# A nanobody against the small subunit of acetolactate synthase II

A glutamate projects from a helix of the target, the gammaproteobacterial acetolactate synthase II small subunit, and meets the CDR1 and CDR2 loops of a nanobody. All structures and binding outcomes here are computed predictions, not measurements.

Target: MRYQFEMTLRRAEGALVRVLGTTERRGFRPLTFEGAAGEDDDRWSLRMTVEGDRAASALQGQLAKLYDCLSVEVQPCR

Starting nanobody: EVQLLESGGGEVQPGGSLRLSCAASGFTSSDYYSHWYRQAPGKQREWVSTILLSGMIFYASSVKGRFTISRDNAKNTLYLQMSSLRAEDTAVYYCAKDRLDPETDRWYDYWGQGTLVTVKP

Here is the predicted structure of the unmutated complex.
């Protein structure tokens, strides 16, 4: 199954890498990763597509626990 | 003790190339994510590239196609090969490593001191 994650992160050093690392450690494979400065330059806006056989809500929960994470939304890709 | 030391910075003409190196010491395992950041004068530090534990590689859109991240585990060294350099690539370049501690579920990061790259007009 493929899922698209959209996240807003604090613009902390390493925040993008921690998202990628958490994704990989939880058994999902990141396929695409597009990060940019957010609306206030104090935030990262992130869109990431992942592939995995586990429930996407489990990854969503782990990403939401990152202190860098301000919001995380997920939807299946078609 | 964990240390990261960057080298390879310098002055280069537009269109030129440089290879940055980051020597790592004191790391006890291979479960560190490796990445490069840069900071231009008067700007916030920005992400450049990451290599995952699996070996998958991601780049910021501003450098994709021009920069190549790689590593030599035998030498404990991370590299950034930069090509087609432009004035906007002028920055201090930092290598960094991140680890998720499986005992605490906390992320720990380590940063080098930086190496300056100047692309002259």
């Amino acid at each position: 199954m493929r899922y698209q994650f959209e996240m807003t992160l604090r613009r902390a050093e390493g925040a993008l890498v921690r998202v990628l690392g958490t994704t990989e450690r939880r058994g999902f494979r990141p396929l695409t990763f597009e990060g940019a400065a957010g609306e206030d330059d104090d935030r990262w806006s992130l869109r990431m597509t992942v592939e995995g056989d586990r429930a996407a809500s489990a990854l969503q929960g782990q990403l939401a626990k990152l202190y860098d994470c301000l919001s995380v939304e997920v939807q299946p890709c078609r | 003790e964990v240390q990261l030391l960057e080298s390879g910075g310098g002055e280069v003409q537009p269109g030129g190339s440089l290879r940055l190196s980051c020597a790592a010491s004191g790391f006890t395992s291979s479960d560190y994510y490796s990445h490069w950041y840069r900071q231009a004068p008067g700007k916030q530090r920005e992400w450049v590239s990451t290599i995952l534990l699996s070996g998958m590689i991601f780049y910021a859109s501003s450098v994709k196609g021009r920069f190549t991240i790689s590593r030599d585990n035998a030498k404990n060294t991370l590299y950034l090969q930069m090509s087609s350099l432009r004035a906007e690539d002028t920055a201090v370049y930092y290598c960094a490593k991140d680890r998720l501690d499986p005992e605490t579920d906390r992320w720990y990061d380590y940063w080098g001191q930086g190496t300056l790259v100047t692309v002259k007009p």

Numbering runs sequentially along each chain, not by an antibody scheme. The glutamate, Glu24, initially hydrogen-bonds to binder Tyr33, Leu53 and Ser54. Each trial mutates the incumbent, the best binder so far.

## Trial 1: Pro102Leu, Thr104Asp

In CDR3, Pro102 grazes target Arg25, while Thr104 has no lasting contact. The variant is predicted to bind tighter and becomes the incumbent. Leu102 and binder Tyr33 now lie against Arg25, which also forms a salt bridge with binder Asp31. Enclosing the arginine may help, but neither mutation is tested alone.

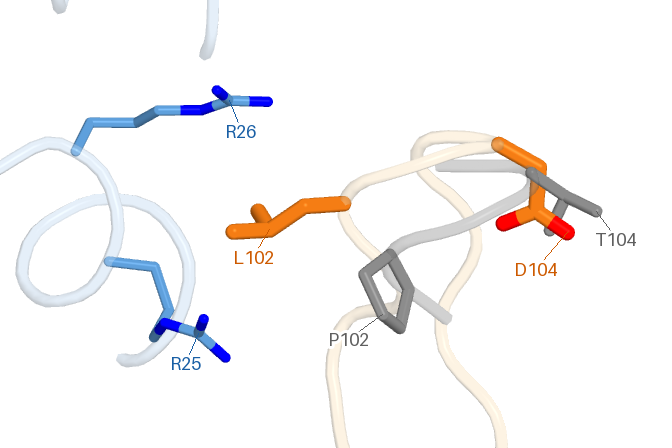
Pro102Leu and Thr104Asp near target Arg25 and Arg26, with old side chains gray, new ones orange and target residues blue. Throughout, dashed lines are the polar contacts of just the one model drawn; the discussion ignores those that don't recur across predictions.

## Trial 2: Leu102Trp

Leu102 rests against target Arg25. Tryptophan yields a binder expected to grip far less firmly than the incumbent. No reliable pose emerges, perhaps because the indole is too bulky here.

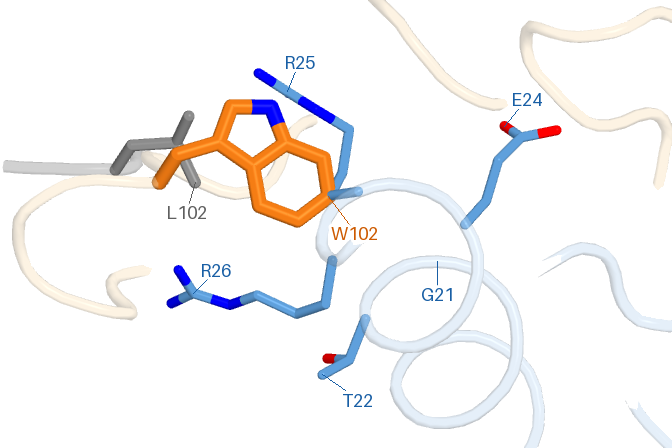
Leu102Trp overlaid on the earlier pose, near target Glu24, Arg25 and Arg26.

## Trial 3: Ser54Glu, Phe58Leu

In CDR2, Ser54 hydrogen-bonds to target Glu24, and Phe58 covers target Leu20 and the strand from Pro30 to Phe33. These mutations leave a much weaker predicted binder, with no dependable placement. Repulsion from Glu24 and loss of the aromatic ring are both plausible causes.

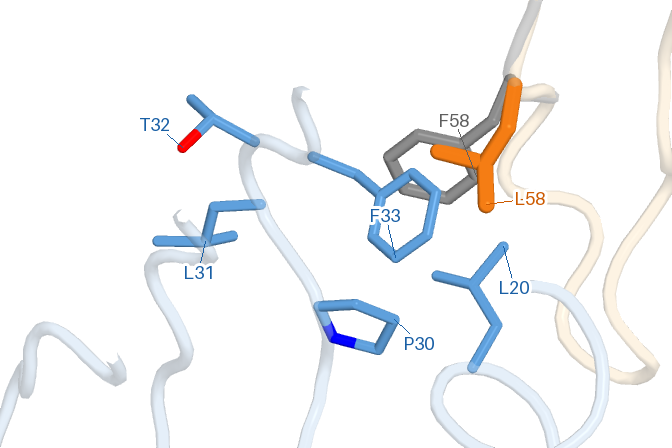
Phe58Leu overlaid on the earlier pose, beside target Leu20 and Pro30 to Phe33.

## Trial 4: Tyr33Asp, Leu52Asn, Phe58Ser, Leu102Asp

Tyr33 meets target Gly21, Glu24 and Arg25, and Leu52 meets target Glu24 and Pro30. Phe58 covers the strand, while Leu102 touches Arg25. Predicted binding deteriorates sharply, and the pose is uncertain. Exchanging so much nonpolar surface for small polar groups probably undoes the packing.

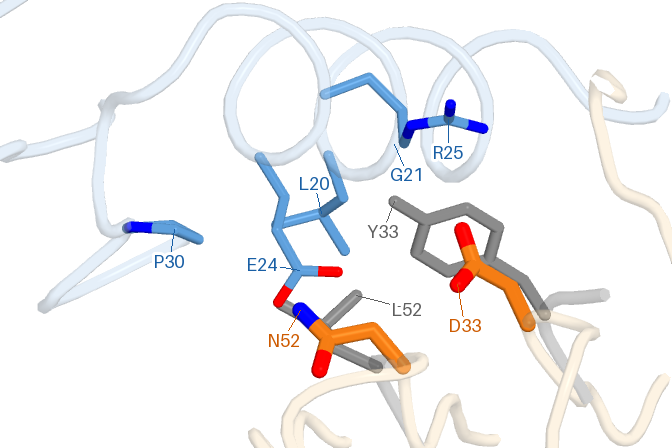
Tyr33Asp and Leu52Asn overlaid on the earlier pose, near target Gly21, Glu24 and Pro30.

## Trial 5: Leu52Thr

Leu52 lies against target Glu24 and Pro30. If threonine is introduced, the computed verdict is impairment. Thr52 only brushes target Leu20 and Glu24, the pose shifts, and binder Tyr33 leaves target Gly21. The shorter, beta-branched side chain seems unable to fill leucine's space.

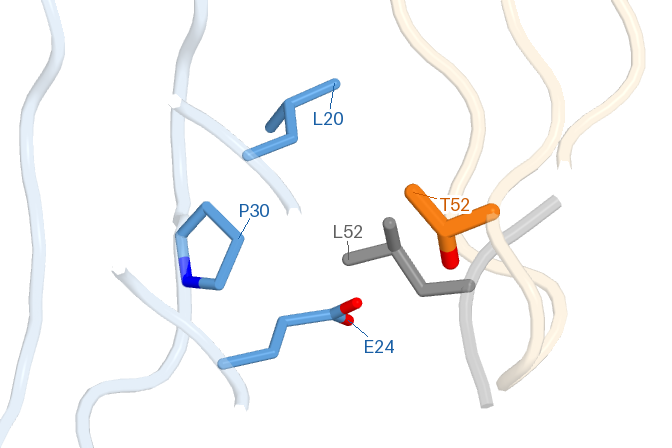
Leu52Thr beside target Leu20, Glu24 and Pro30.

## Trial 6: Arg99Leu, Leu100Glu, Asp101Pro, Leu102Pro

In this CDR3 stretch, only Leu100 and Leu102 steadily touch the target, both at Arg25. The variant is predicted to bind far more weakly than the incumbent. It has no trustworthy pose, possibly because the leucines are gone or adjacent prolines distort the loop.

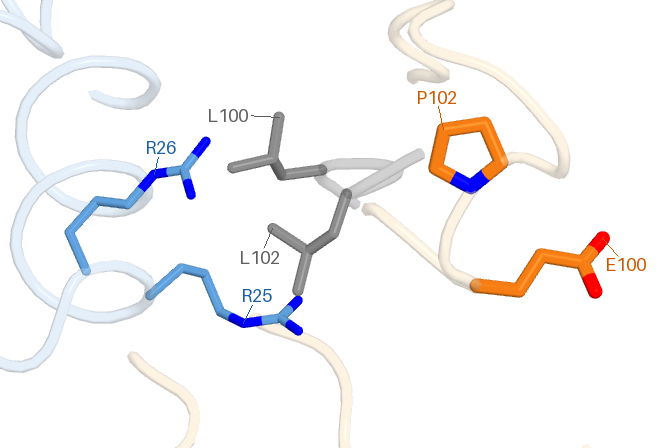
Leu100Glu and Leu102Pro overlaid on the earlier pose, near target Arg25 and Arg26.

## Trial 7: Asp98Ser

Asp98, in CDR3, skims target Val17. Serine yields a binder expected to grip more firmly, and it is carried forward. No new contact explains the gain. Removing a charge beside nonpolar valine may lower the cost of shedding water.

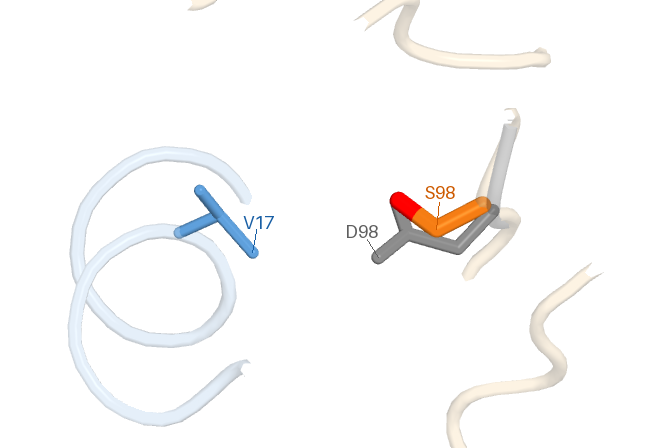
Asp98Ser beside target Val17.

## Trial 8: Leu52Val, Asp109Ser

Leu52 contacts target Glu24 and Pro30, while Asp109 in CDR3 just reaches target Arg18. The pair leaves a weaker predicted binder. Val52 meets target Leu20 and Glu24 but misses Pro30, and Ser109 has no stable partner. As with threonine, short reach at position 52 may contribute.

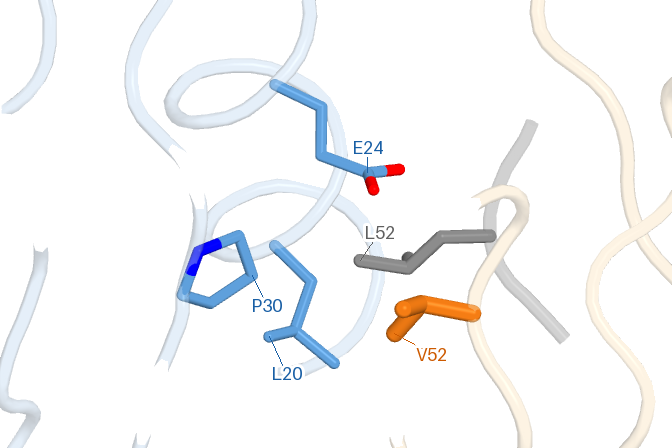
Leu52Val beside target Leu20, Glu24 and Pro30.

## Trial 9: Asp31Glu, Tyr33Phe, Phe58Val, Leu102Val

Asp31 grazes target Arg25, Leu102 leans on it, Tyr33 hydrogen-bonds to target Gly21 and Glu24, and Phe58 spans the strand. Modelled binding deteriorates greatly. Val102 still meets Arg25, but Glu31 does not. Phe33 lacks the hydrogen-bonding hydroxyl, and Val58 reaches only the target's own Phe33. Either of these last losses could be costly.

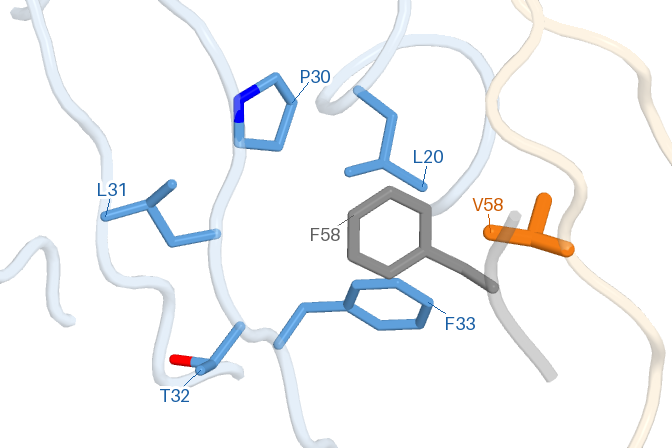
Phe58Val beside target Leu20 and Pro30 to Phe33.

## Trial 10: Ser98Asp, Leu100Glu, Asp101Pro, Leu102Pro

Ser98 and Asp101 lack steady partners, while both leucines touch target Arg25. With these mutations, the predicted verdict is severe impairment. The pose is unresolved, as in trial 6, casting suspicion on the shared changes at positions 100 to 102.

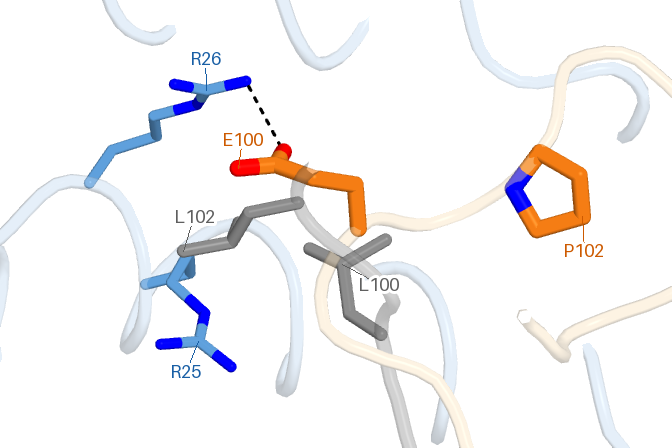
Leu100Glu and Leu102Pro near target Arg25 and Arg26.

## Trial 11: Ser30Asp, Ile57Pro, Leu102Pro, Asp109Glu

Ser30 in CDR1 and Ile57 in CDR2 make no persistent contact. Leu102 meets target Arg25, and Asp109 brushes target Arg18. The variant is predicted to bind far tighter and becomes the incumbent.

Glu109 forms a salt bridge with Arg18, while the other new residues have no steady partners. Binder Thr50 and Met56 gain packing against target Leu20 and Leu31, respectively. Glutamate's extra reach is a plausible explanation, though it is not isolated. Leucine at 102 appears dispensable in this setting.

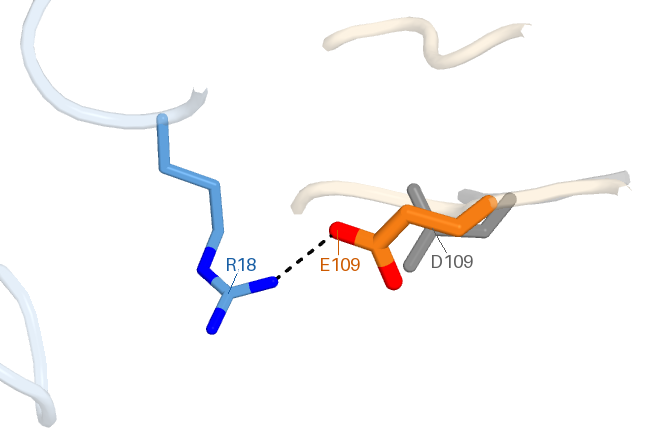
Asp109Glu beside target Arg18.

## Trial 12: Leu53Lys, Glu109Leu

The backbone of Leu53 hydrogen-bonds to target Glu24, and Glu109 pairs with target Arg18. The mutations leave a far weaker modelled binder. Both interactions vanish, suggesting that at least one of these polar links matters.

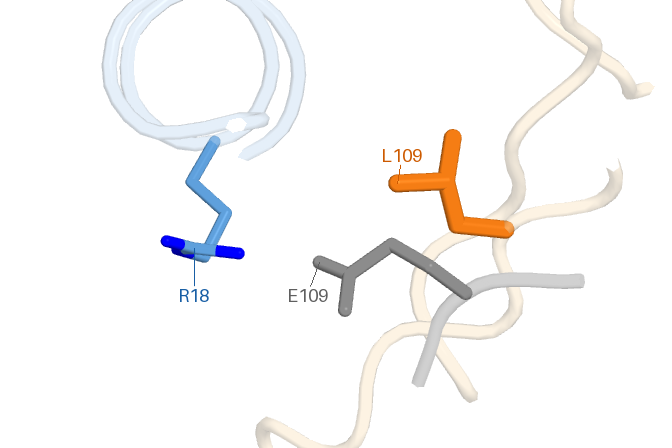
Glu109Leu beside target Arg18.

## Trial 13: Phe58Trp

Phe58 covers target Leu20 and Pro30 to Phe33. With tryptophan, predicted binding falls steeply against the incumbent. Trp58 touches the same residues, but binder Thr50 and Met56 lose their packing there. The larger ring probably crowds out its neighbors.

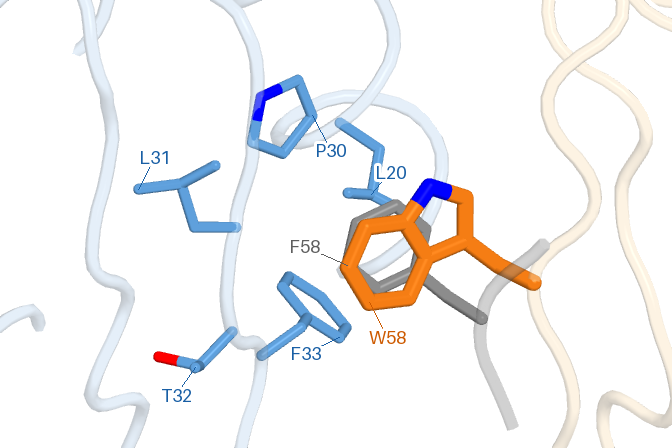
Phe58Trp beside target Leu20 and Pro30 to Phe33.

## Trial 14: Pro57Thr, Arg99Leu, Asp104Thr, Glu109Asp

Of these residues, only Glu109 steadily engages the target, at Arg18. Once the mutations are introduced, the computed verdict is a large impairment. Asp109 keeps the salt bridge, although binder Met56 leaves target Leu31 and binder Trp107 loses its hydrogen bond to target Thr22. Other contacts form, so contacts alone do not readily explain the decline.

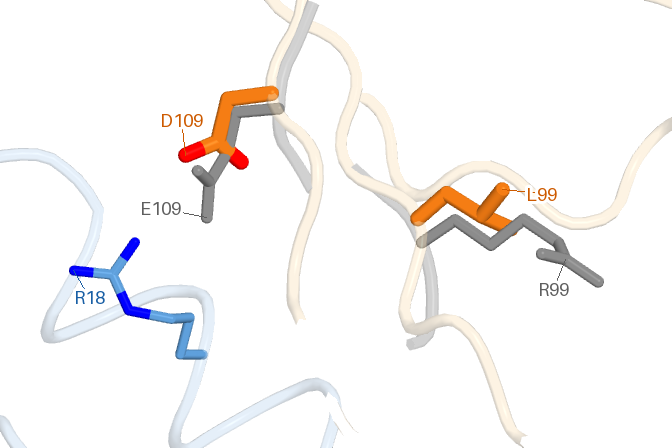
Glu109Asp and Arg99Leu with target Arg18.

## Trial 15: Ser54Asn, Leu100Trp

Ser54 hydrogen-bonds to target Glu24, and Leu100 rests on target Arg25. The variant is expected to bind more weakly than the incumbent. Both replacements keep those contacts, but binder Tyr33 leaves Arg25 and binder Asp105 loses its salt bridge to target Arg26. Added bulk may disturb the surroundings.

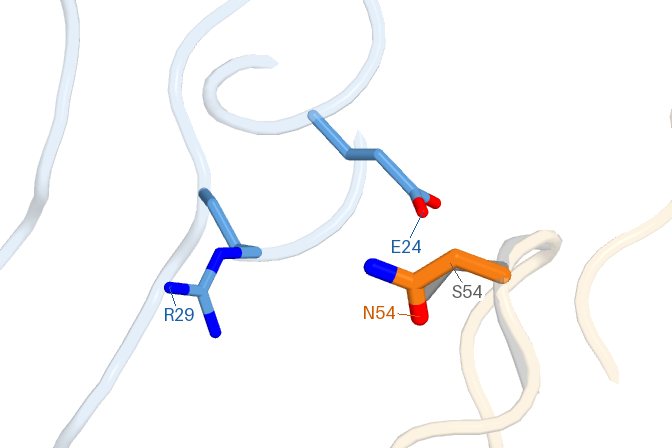
Ser54Asn near target Glu24 and Arg29.

## Trial 16: Tyr33Leu, Leu53Asn, Ser54Thr, Glu109Gln

Tyr33, Leu53 and Ser54 hydrogen-bond to target Glu24, while Glu109 pairs with target Arg18. These mutations yield a binder predicted to grip much less firmly. Backbone bonds to Glu24 survive, but the side-chain bonds and the Arg18 salt bridge disappear, probably contributing to the loss.

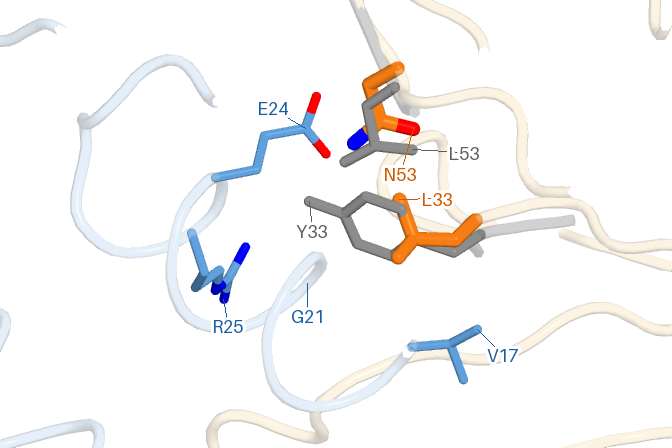
Tyr33Leu and Leu53Asn near target Val17, Gly21, Glu24 and Arg25.

## What the target asks of a binder

The best design comes from trial 11 and is predicted to bind far better than the start. It carries Ser30Asp, Ile57Pro, Asp98Ser, Thr104Asp and Asp109Glu, with proline restored at 102.

Final nanobody: EVQLLESGGGEVQPGGSLRLSCAASGFTSDDYYSHWYRQAPGKQREWVSTILLSGMPFYASSVKGRFTISRDNAKNTLYLQMSSLRAEDTAVYYCAKSRLDPEDDRWYEYWGQGTLVTVKP

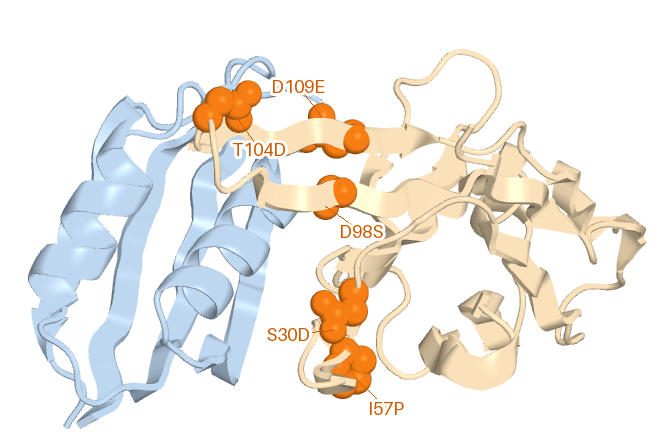
The final complex, with the target pale blue, the binder pale orange and side chains that differ from the start as orange spheres.

The predictions favor surrounding target Glu24 with hydrogen-bond donors: binder Tyr33, the small Ser54 and the backbone at 53. The target's strand suits closely sized nonpolar side chains, namely binder Leu52 and Phe58, supported by Met56.

Target Arg18, Arg25 and Arg26 are met by binder Glu109, Leu100 and Asp105, respectively, with binder Trp107 lying along the helix. A salt bridge to Arg18 does not by itself ensure strong predicted binding. Near target Val17, serine is favored over aspartate at binder position 98.

The predictions argue against shortening Leu52, placing tryptophan at 58 or 102, and combining glutamate at 100 with prolines at 101 and 102. Every combination that shrinks Phe58 or replaces Tyr33 also fares poorly.